# Side-chain substitutions in a minibinder against a Flavobacterium DUF393 protein

The target is a DUF393 domain-containing protein from Flavobacterium, or possibly one domain of it. The site is mostly helical, with both hydrophobic and polar side chains.

Target sequence: MQENNFFSKKGIGFDEYNSQLTLEAQQLADQLYEKKIRPNYFHFIAIPFGNFIKNYFFKLQILKGKEGFIISYIHAFSTFKKYLFLWMKYRKME

The binder is a helical miniprotein of 66 residues, starting from this sequence: SYNEIKELVNEIGSVLARKILNPSSADEFFKVVLQMVSSEGKILEALKSPDSEADLLKILEEIKNQ

Co-folded model of the target and the binder:
């Protein structure tokens, strides 16, 4: 039985975890910017897709049903957010 | 602004995930999955614009309010 720690009642645990992933994505983007890595379409498409495949199939999140799908997606989306934030730094958005 | 975009992106992650937890039907589940893919595509489309901050803010607001 899964007590839905990420998806309890109002998804409070999920919202907190998602916010941590967003902050982490920003921090990683800052690191990539300092290394002068520039974003491209492979970063926005291939790497998030690979991240989803890794989590869903190789880390066996598929066995957890809808929760496993959502967890795999938010990690893939977080990778997408990382490169979005990196792109924003090169465009000097304030 | 940068912070506005970051907060919108964070909210979108929460909104989309909540929709997929409790779909009313199999059709609704697939609609949410398609919405997730479409949202990423819209964001990428906005990034092509020379004035991408304005386009990005507009698209993110639309996605949040879906």
């Amino acid at each position: 039985m899964q007590e839905n720690n990420f998806f309890s009642k109002k998804g409070i645990g999920f919202d907190e975890y998602n916010s941590q992933l967003t902050l982490e994505a920003q921090q990683l983007a800052d690191q990539l910017y300092e290394k002068k890595i520039r974003p491209n379409y492979f970063h926005f498409i291939a790497i998030p897709f690979g991240n989803f495949i890794k989590n869903y199939f190789f880390k066996l999140q598929i066995l957890k049903g809808k929760e496993g799908f959502i967890i795999s997606y938010i990690h893939a989306f977080s990778t997408f957010k990382k490169y979005l934030f990196l792109w924003m730094k090169y465009r000097k958005m304030e | 602004s940068y912070n506005e975009i970051k907060e919108l992106v964070n909210e979108i992650g929460s909104v989309l995930a909540r929709k997929i937890l409790n779909p009313s039907s199999a059709d609704e589940f697939f609609k949410v999955v398609l919405q997730m893919v479409s949202s990423e595509g819209k964001i990428l489309e906005a990034l092509k614009s020379p004035d991408s901050e304005a386009d990005l803010l507009k698209i993110l607001e639309e996605i949040k309010n879906q």

All structures and binding effects here are model predictions, and experiments might show otherwise. Each mutant is made from and compared with the template, the best design so far, and its substitutions carry forward only where stated. Residues belong to the binder unless assigned to the target.

## I43L + K48H

In helix 2, Ile43 rests against target Phe80 and Leu84, and Lys48 against target Tyr41. The mutant is predicted to be an inferior binder to the template. His48 adds a hydrogen bond to that tyrosine, but Leu43 and Leu47 both lose target Leu84, and Glu40 loses target Phe77 and Phe80. Altered branching at 43 may loosen this face, though neither substitution is isolated.

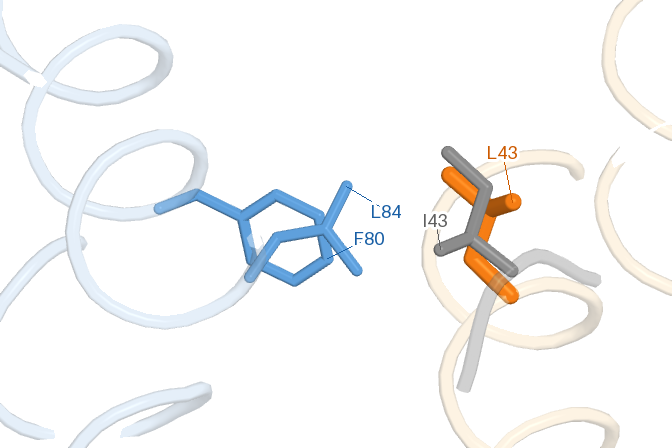
I43L beside target Phe80 and Leu84, with the old side chain gray, the new one orange and target residues blue. Only one of the repeated predictions is pictured each time, with dashes for its possible hydrogen bonds; the text counts only contacts that most of the models share.

## L21W + S49Y

Leu21 in helix 1 contacts target Phe7 and Ile70, while loop residue Ser49 grazes target Arg91. Together the substitutions produce no net change in modelled binding. Trp21 keeps both partners, reaches target Glu67 and makes a backbone hydrogen bond with target Lys66, while Tyr49 stays peripheral. The added contacts bring no evident benefit.

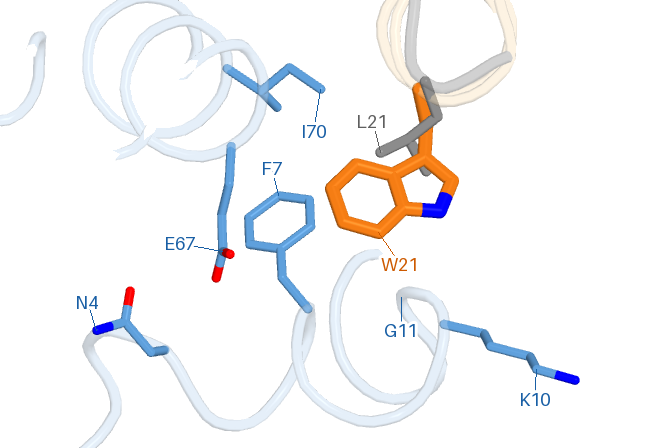
L21W among target Phe7, Glu67 and Ile70.

## E40L + L44H

In helix 2, Glu40 hydrogen-bonds to target Tyr73 and lies against target Phe77 and Phe80; Leu44 meets target Phe44 and Phe80. The expected effect on affinity is detrimental. Leu40 retains only target Phe80, and His44 exchanges both phenylalanines for target Tyr41. A polar imidazole may be a poor replacement for leucine on this greasy surface.

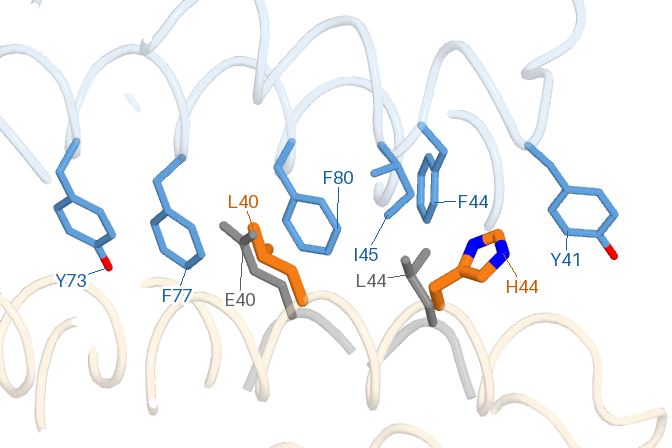
E40L + L44H facing target Tyr41, Phe44, Tyr73, Phe77 and Phe80.

## E40D + L47A

This mutant shortens both Glu40 and Leu47, a helix 2 residue touching target Phe44, Leu84 and Trp87. Predicted affinity is about unchanged. Asp40 keeps only target Phe77, and Ala47 only target Trp87, now with a backbone hydrogen bond. Neither original side chain seems essential.

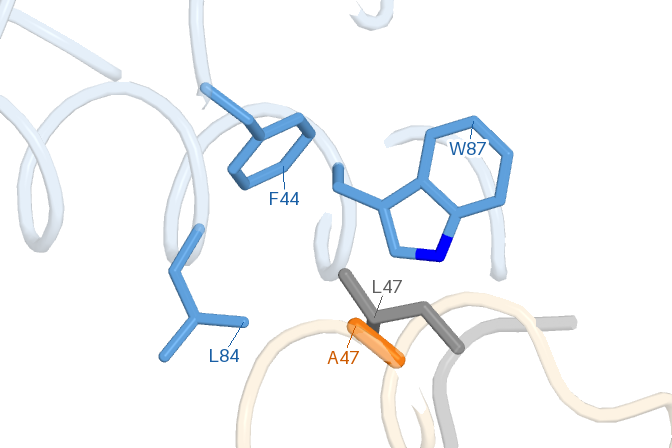
L47A near target Phe44, Leu84 and Trp87.

## G13N + V33W

Gly13 in helix 1 lies just within reach of target Asn18 and Phe77, and Val33 in helix 2 touches target Phe69. The pair impairs computed binding. Asn13 engages both neighbours and Trp33 adds target Tyr73, but Asn10 loses its hydrogen bonds to target Asn18. Asn13, which now bonds there, may displace a better partner, although tryptophan's bulk could also contribute.

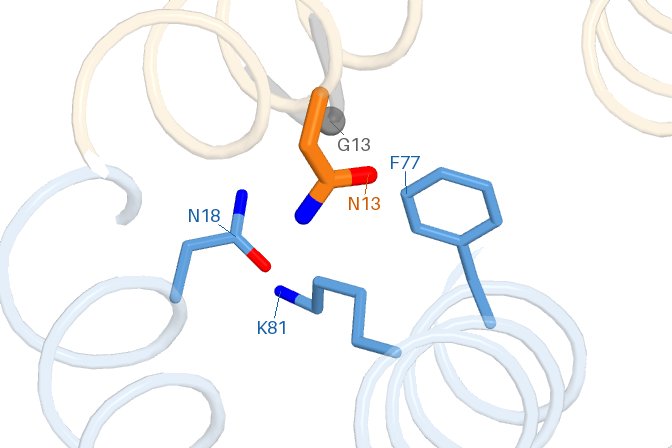
G13N beside target Asn18, Phe77 and Lys81.

## E40D

Here Glu40 alone is shortened, at its contact with target Tyr73, Phe77 and Phe80. Predicted binding is on par with the template. Asp40 scarcely reaches those rings, suggesting that glutamate's contacts, hydrogen bond included, contribute little overall.

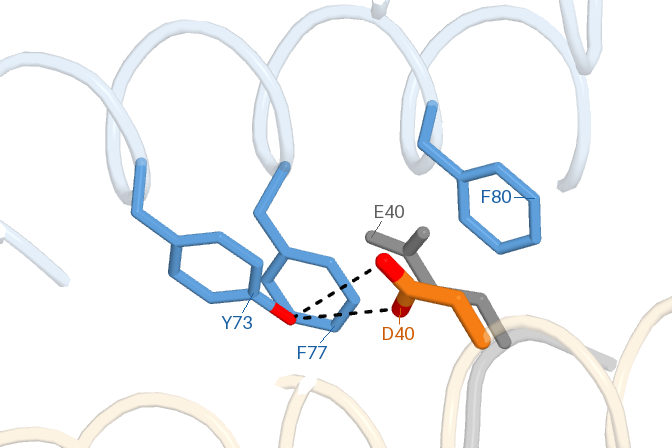
E40D with target Tyr73, Phe77 and Phe80.

## I5L + I43K

Ile5 in helix 1 leans on target Met88, and Ile43 covers target Phe80 and Leu84. These substitutions produce a large loss in predicted binding. The mutant cannot be placed reliably on the target, so its contacts are unknown. Burying a lysine charge in a hydrophobic patch is a plausible cause, but I5L may share the blame.

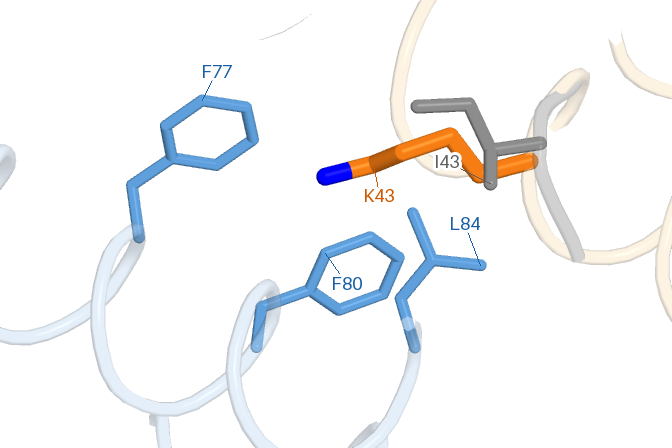
I43K laid onto the earlier design's pose, near target Phe77, Phe80 and Leu84.

## P23A

Pro23, in the loop after helix 1, only brushes target Lys66. The computed effect on affinity is beneficial, and this mutant becomes the template. Ala23 and Ile20 both gain backbone hydrogen bonds with that lysine, and distant Tyr2 gains a hydrogen bond to target Gln26. Removing the proline ring probably lets the loop settle against the target.

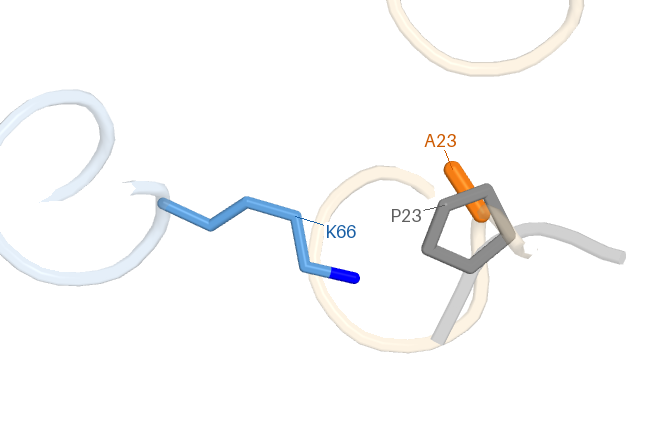
P23A next to target Lys66.

## L44G + L47F

Leu44 now contacts target Tyr41, Phe44, Ile45 and Phe80, with Leu47 against target Phe44, Leu84 and Trp87. Predicted affinity is sharply reduced. Gly44 merely skims target Tyr41, and Phe47 loses target Leu84. Since position 47 has tolerated alanine, the gap left at 44 is the likelier cause.

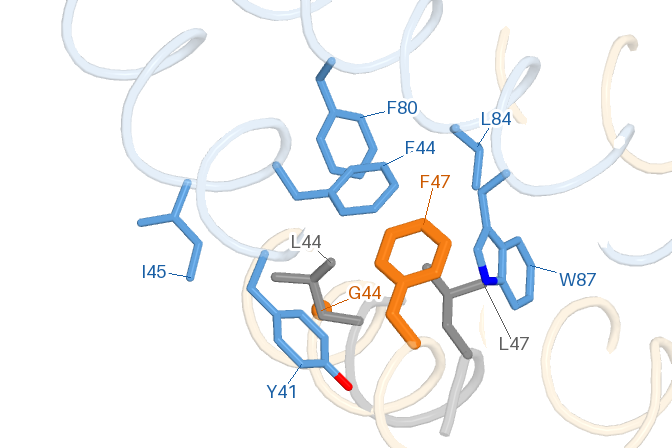
L44G + L47F among target Tyr41, Phe44, Ile45, Phe80, Leu84 and Trp87.

## A23S

Ala23 makes a backbone hydrogen bond with target Lys66. Serine here has no appreciable effect on modelled binding. The bond persists, consistent with the loop benefiting from the absence of proline more than from alanine itself.

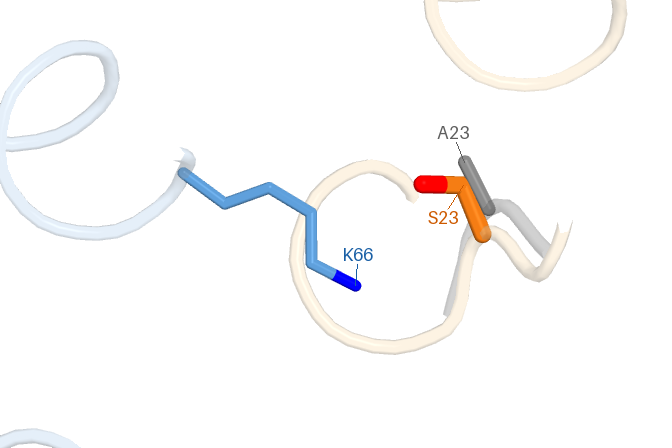
A23S next to target Lys66.

## S14T

Ser14 in helix 1 hydrogen-bonds to target Asp15 and Asn18. The mutant is expected to bind about as well as the template. Thr14 keeps a hydroxyl but bonds only to the asparagine, so the aspartate bond appears dispensable.

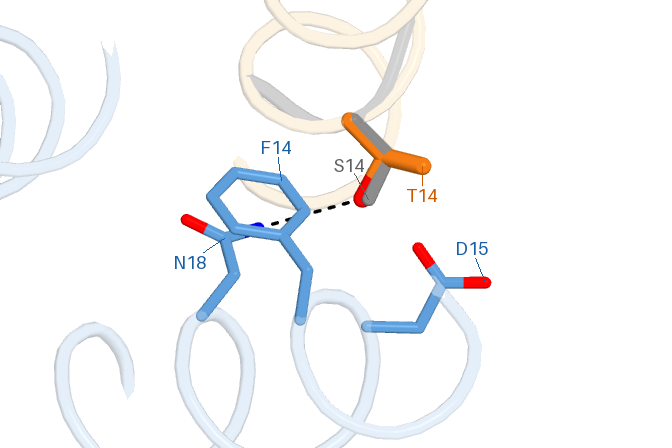
S14T beside target Phe14, Asp15 and Asn18.

## E40Q + K48D

In this template Glu40 lies against target Phe77 and Phe80, and Lys48 against target Tyr41. The pair yields no net change in predicted binding. Gln40 keeps both rings, and Asp48 hydrogen-bonds to the tyrosine. Charge seems to matter little at either position, unless the effects cancel.

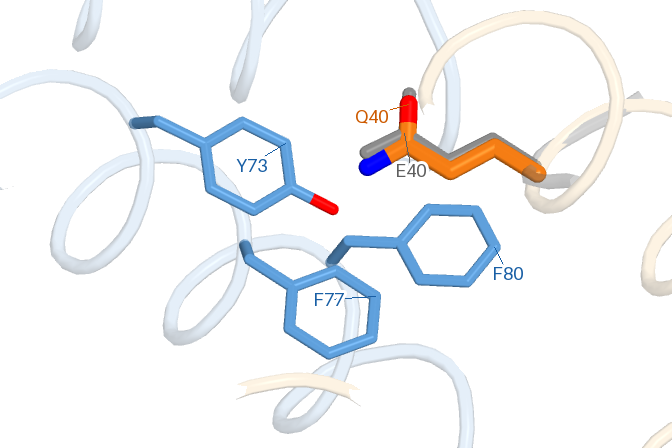
E40Q with target Tyr73, Phe77 and Phe80.

## M36E + S52A

Met36 in helix 2 touches target Tyr73; Ser52 in helix 3 touches target Trp87 and hydrogen-bonds to target Arg91. Essentially no effect on affinity is expected. Glu36 adds a hydrogen bond to the tyrosine, while Ala52 keeps the tryptophan and loses the arginine. These changes may be minor or may offset each other.

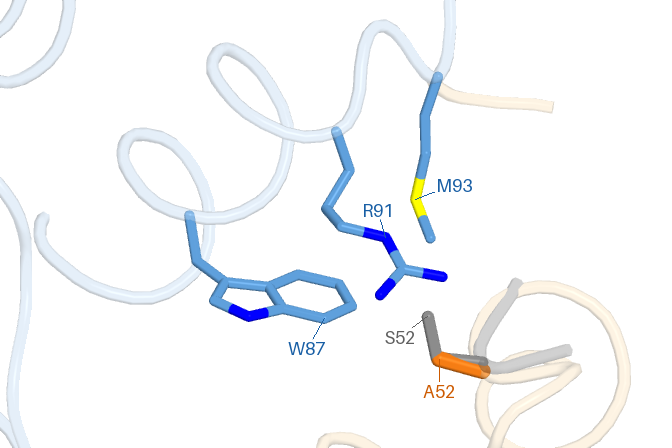
S52A near target Trp87, Arg91 and Met93.

## E40L + L47W

Leucine replaces Glu40 beside target Phe77 and Phe80, and tryptophan replaces Leu47 over target Phe44, Leu84 and Trp87. Computed affinity stays about the same. Trp47 gives up target Leu84 but extends to target Pro39, Asn40 and Tyr41. Leu40 holds only target Phe80, which Leu44 loses, so gains at the rim may be paid for at the centre.

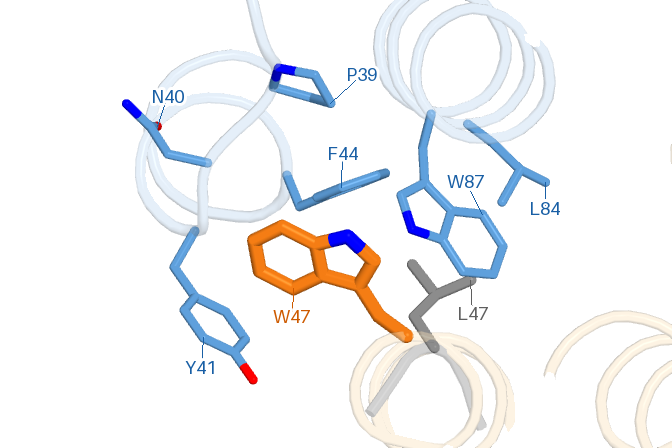
L47W among target Pro39, Asn40, Tyr41, Phe44, Leu84 and Trp87.

## L47G + S52F

Leu47 and Ser52 both border target Trp87; this mutant strips the first side chain and enlarges the second. The exchange has little effect on predicted binding. Gly47 makes a backbone hydrogen bond with target Arg91, and Phe52 lies against target Met88 and Arg91. The new ring may compensate, though position 47 again looks permissive.

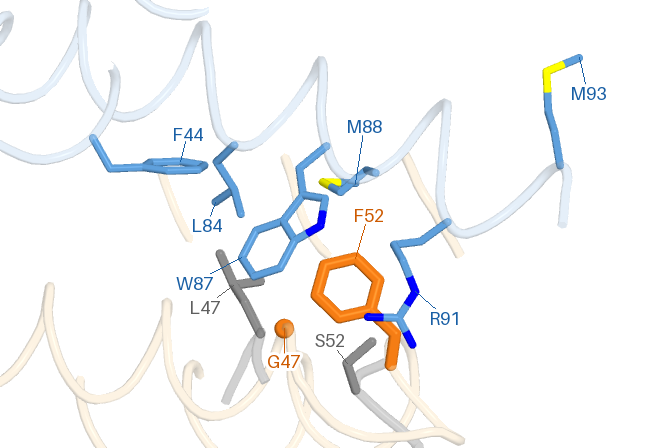
L47G + S52F with target Phe44, Leu84, Trp87, Met88 and Arg91.

## V9L + E40I

Val9 in helix 1 touches target Phe77 and Lys81, while Glu40 meets target Phe77 and Phe80. The mutant is predicted to be a far superior binder and becomes the template. Leu9 contacts target Lys81, Leu84 and Phe85, and Ile40 keeps glutamate's aromatic partners. Ile12, Leu16 and Ile20 gain target Phe77, Tyr73 and Phe69, respectively. A more continuous hydrophobic interface is the likely reason. Neither substitution is isolated, and charge removal alone seems insufficient, given the mutants with glutamine or leucine at 40.

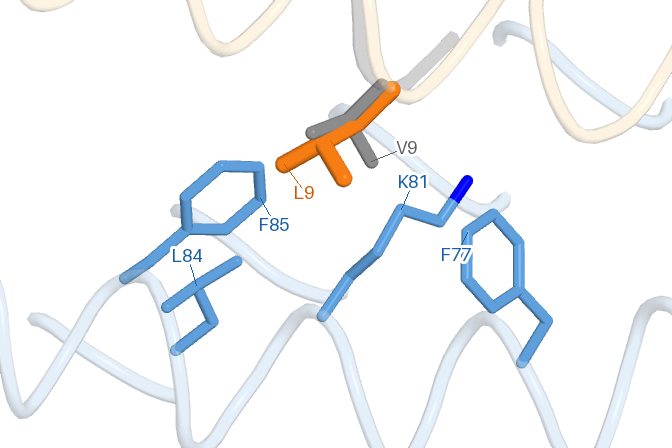
V9L among target Phe77, Lys81, Leu84 and Phe85.

## N10D + I43L

Asn10 in helix 1 hydrogen-bonds to target Asn18, Ser19 and Thr22, and Ile43 still covers target Phe80 and Leu84. The pair produces a loss in modelled binding. Asp10, lacking an amide donor, loses the side-chain bonds to target Asn18 and Ser19. Leu43 again misses target Leu84, and Ile40 leaves its phenylalanines. Either substitution could be responsible.

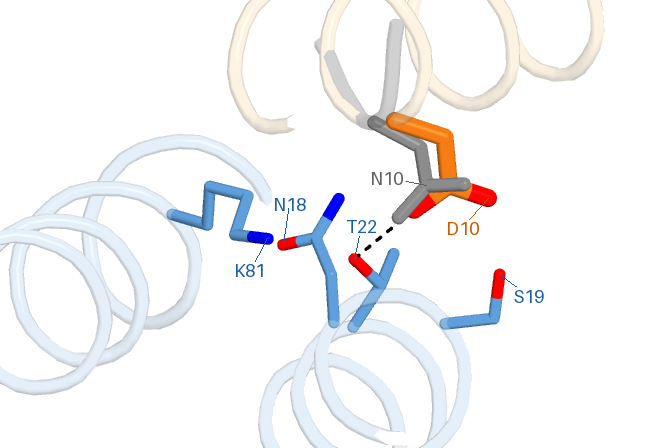
N10D beside target Asn18, Ser19, Thr22 and Lys81.

## Y2K + S14N

In helix 1, Tyr2 hydrogen-bonds to target Gln26 and touches target Phe85, Met88 and Glu94; Ser14 now bonds only to target Asp15. The predicted effect on affinity is beneficial, and both substitutions are kept. Lys2 retains just target Met88 and Glu94, while Asn14 rests against target Asp15 and hydrogen-bonds to target Asn18. Lysine's charge may suit the nearby glutamate, but the contacts do not clearly explain the gain.

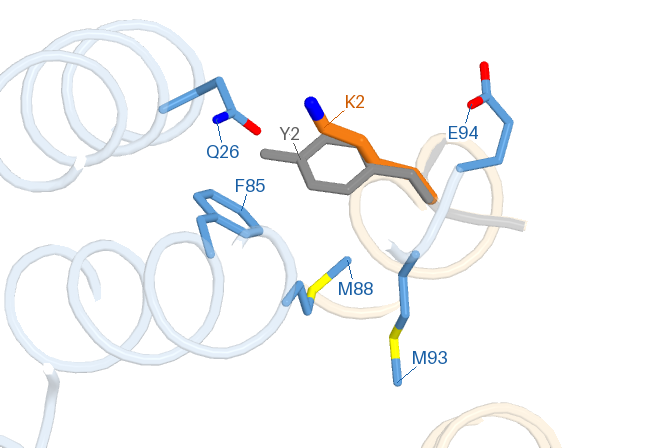
Y2K near target Gln26, Phe85, Met88 and Glu94.

## The final design and what the target wants

The best design carries Y2K + V9L + S14N + P23A + E40I and is predicted to bind far better than the start, with a confidently modelled interface.

Final sequence: SKNEIKELLNEIGNVLARKILNASSADEFFKVVLQMVSSIGKILEALKSPDSEADLLKILEEIKNQ

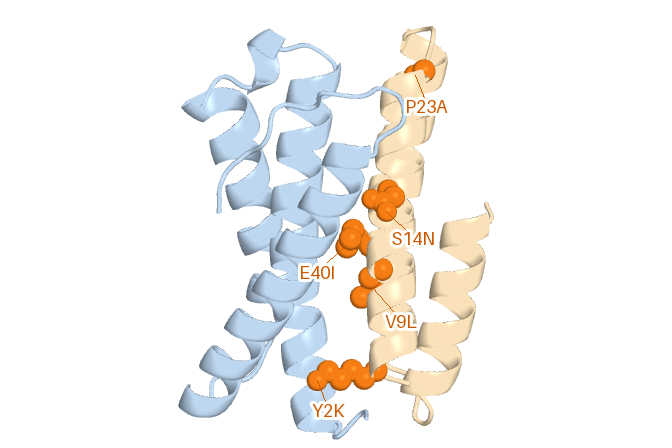
The final complex, with the target pale blue, the binder pale orange and side chains that differ from the start as orange spheres.

The predictions favor an aliphatic core, with Leu9, Ile40, Ile43 and Leu44 covering target Phe44, Phe77, Phe80, Leu84 and Phe85. Every mutant altering 43 or 44 fares worse, so leucine or lysine at 43 and histidine or glycine at 44 are best avoided, although each came with a second substitution.

Beside that core, they favor neutral amides at 10 and 14 facing target Asn18, and possibly an uncrowded position 13. The loop prefers a small residue, alanine or serine, to proline at 23, where the backbone meets target Lys66. Lysine at 2, near target Glu94, is favored together with Asn14.

Positions 21, 36, 47, 48, 49 and 52 accept quite different side chains in the combinations tried. Extra bulk or hydrogen bonds there bring no predicted gain, so the fit of the core and the Asn10 network come first.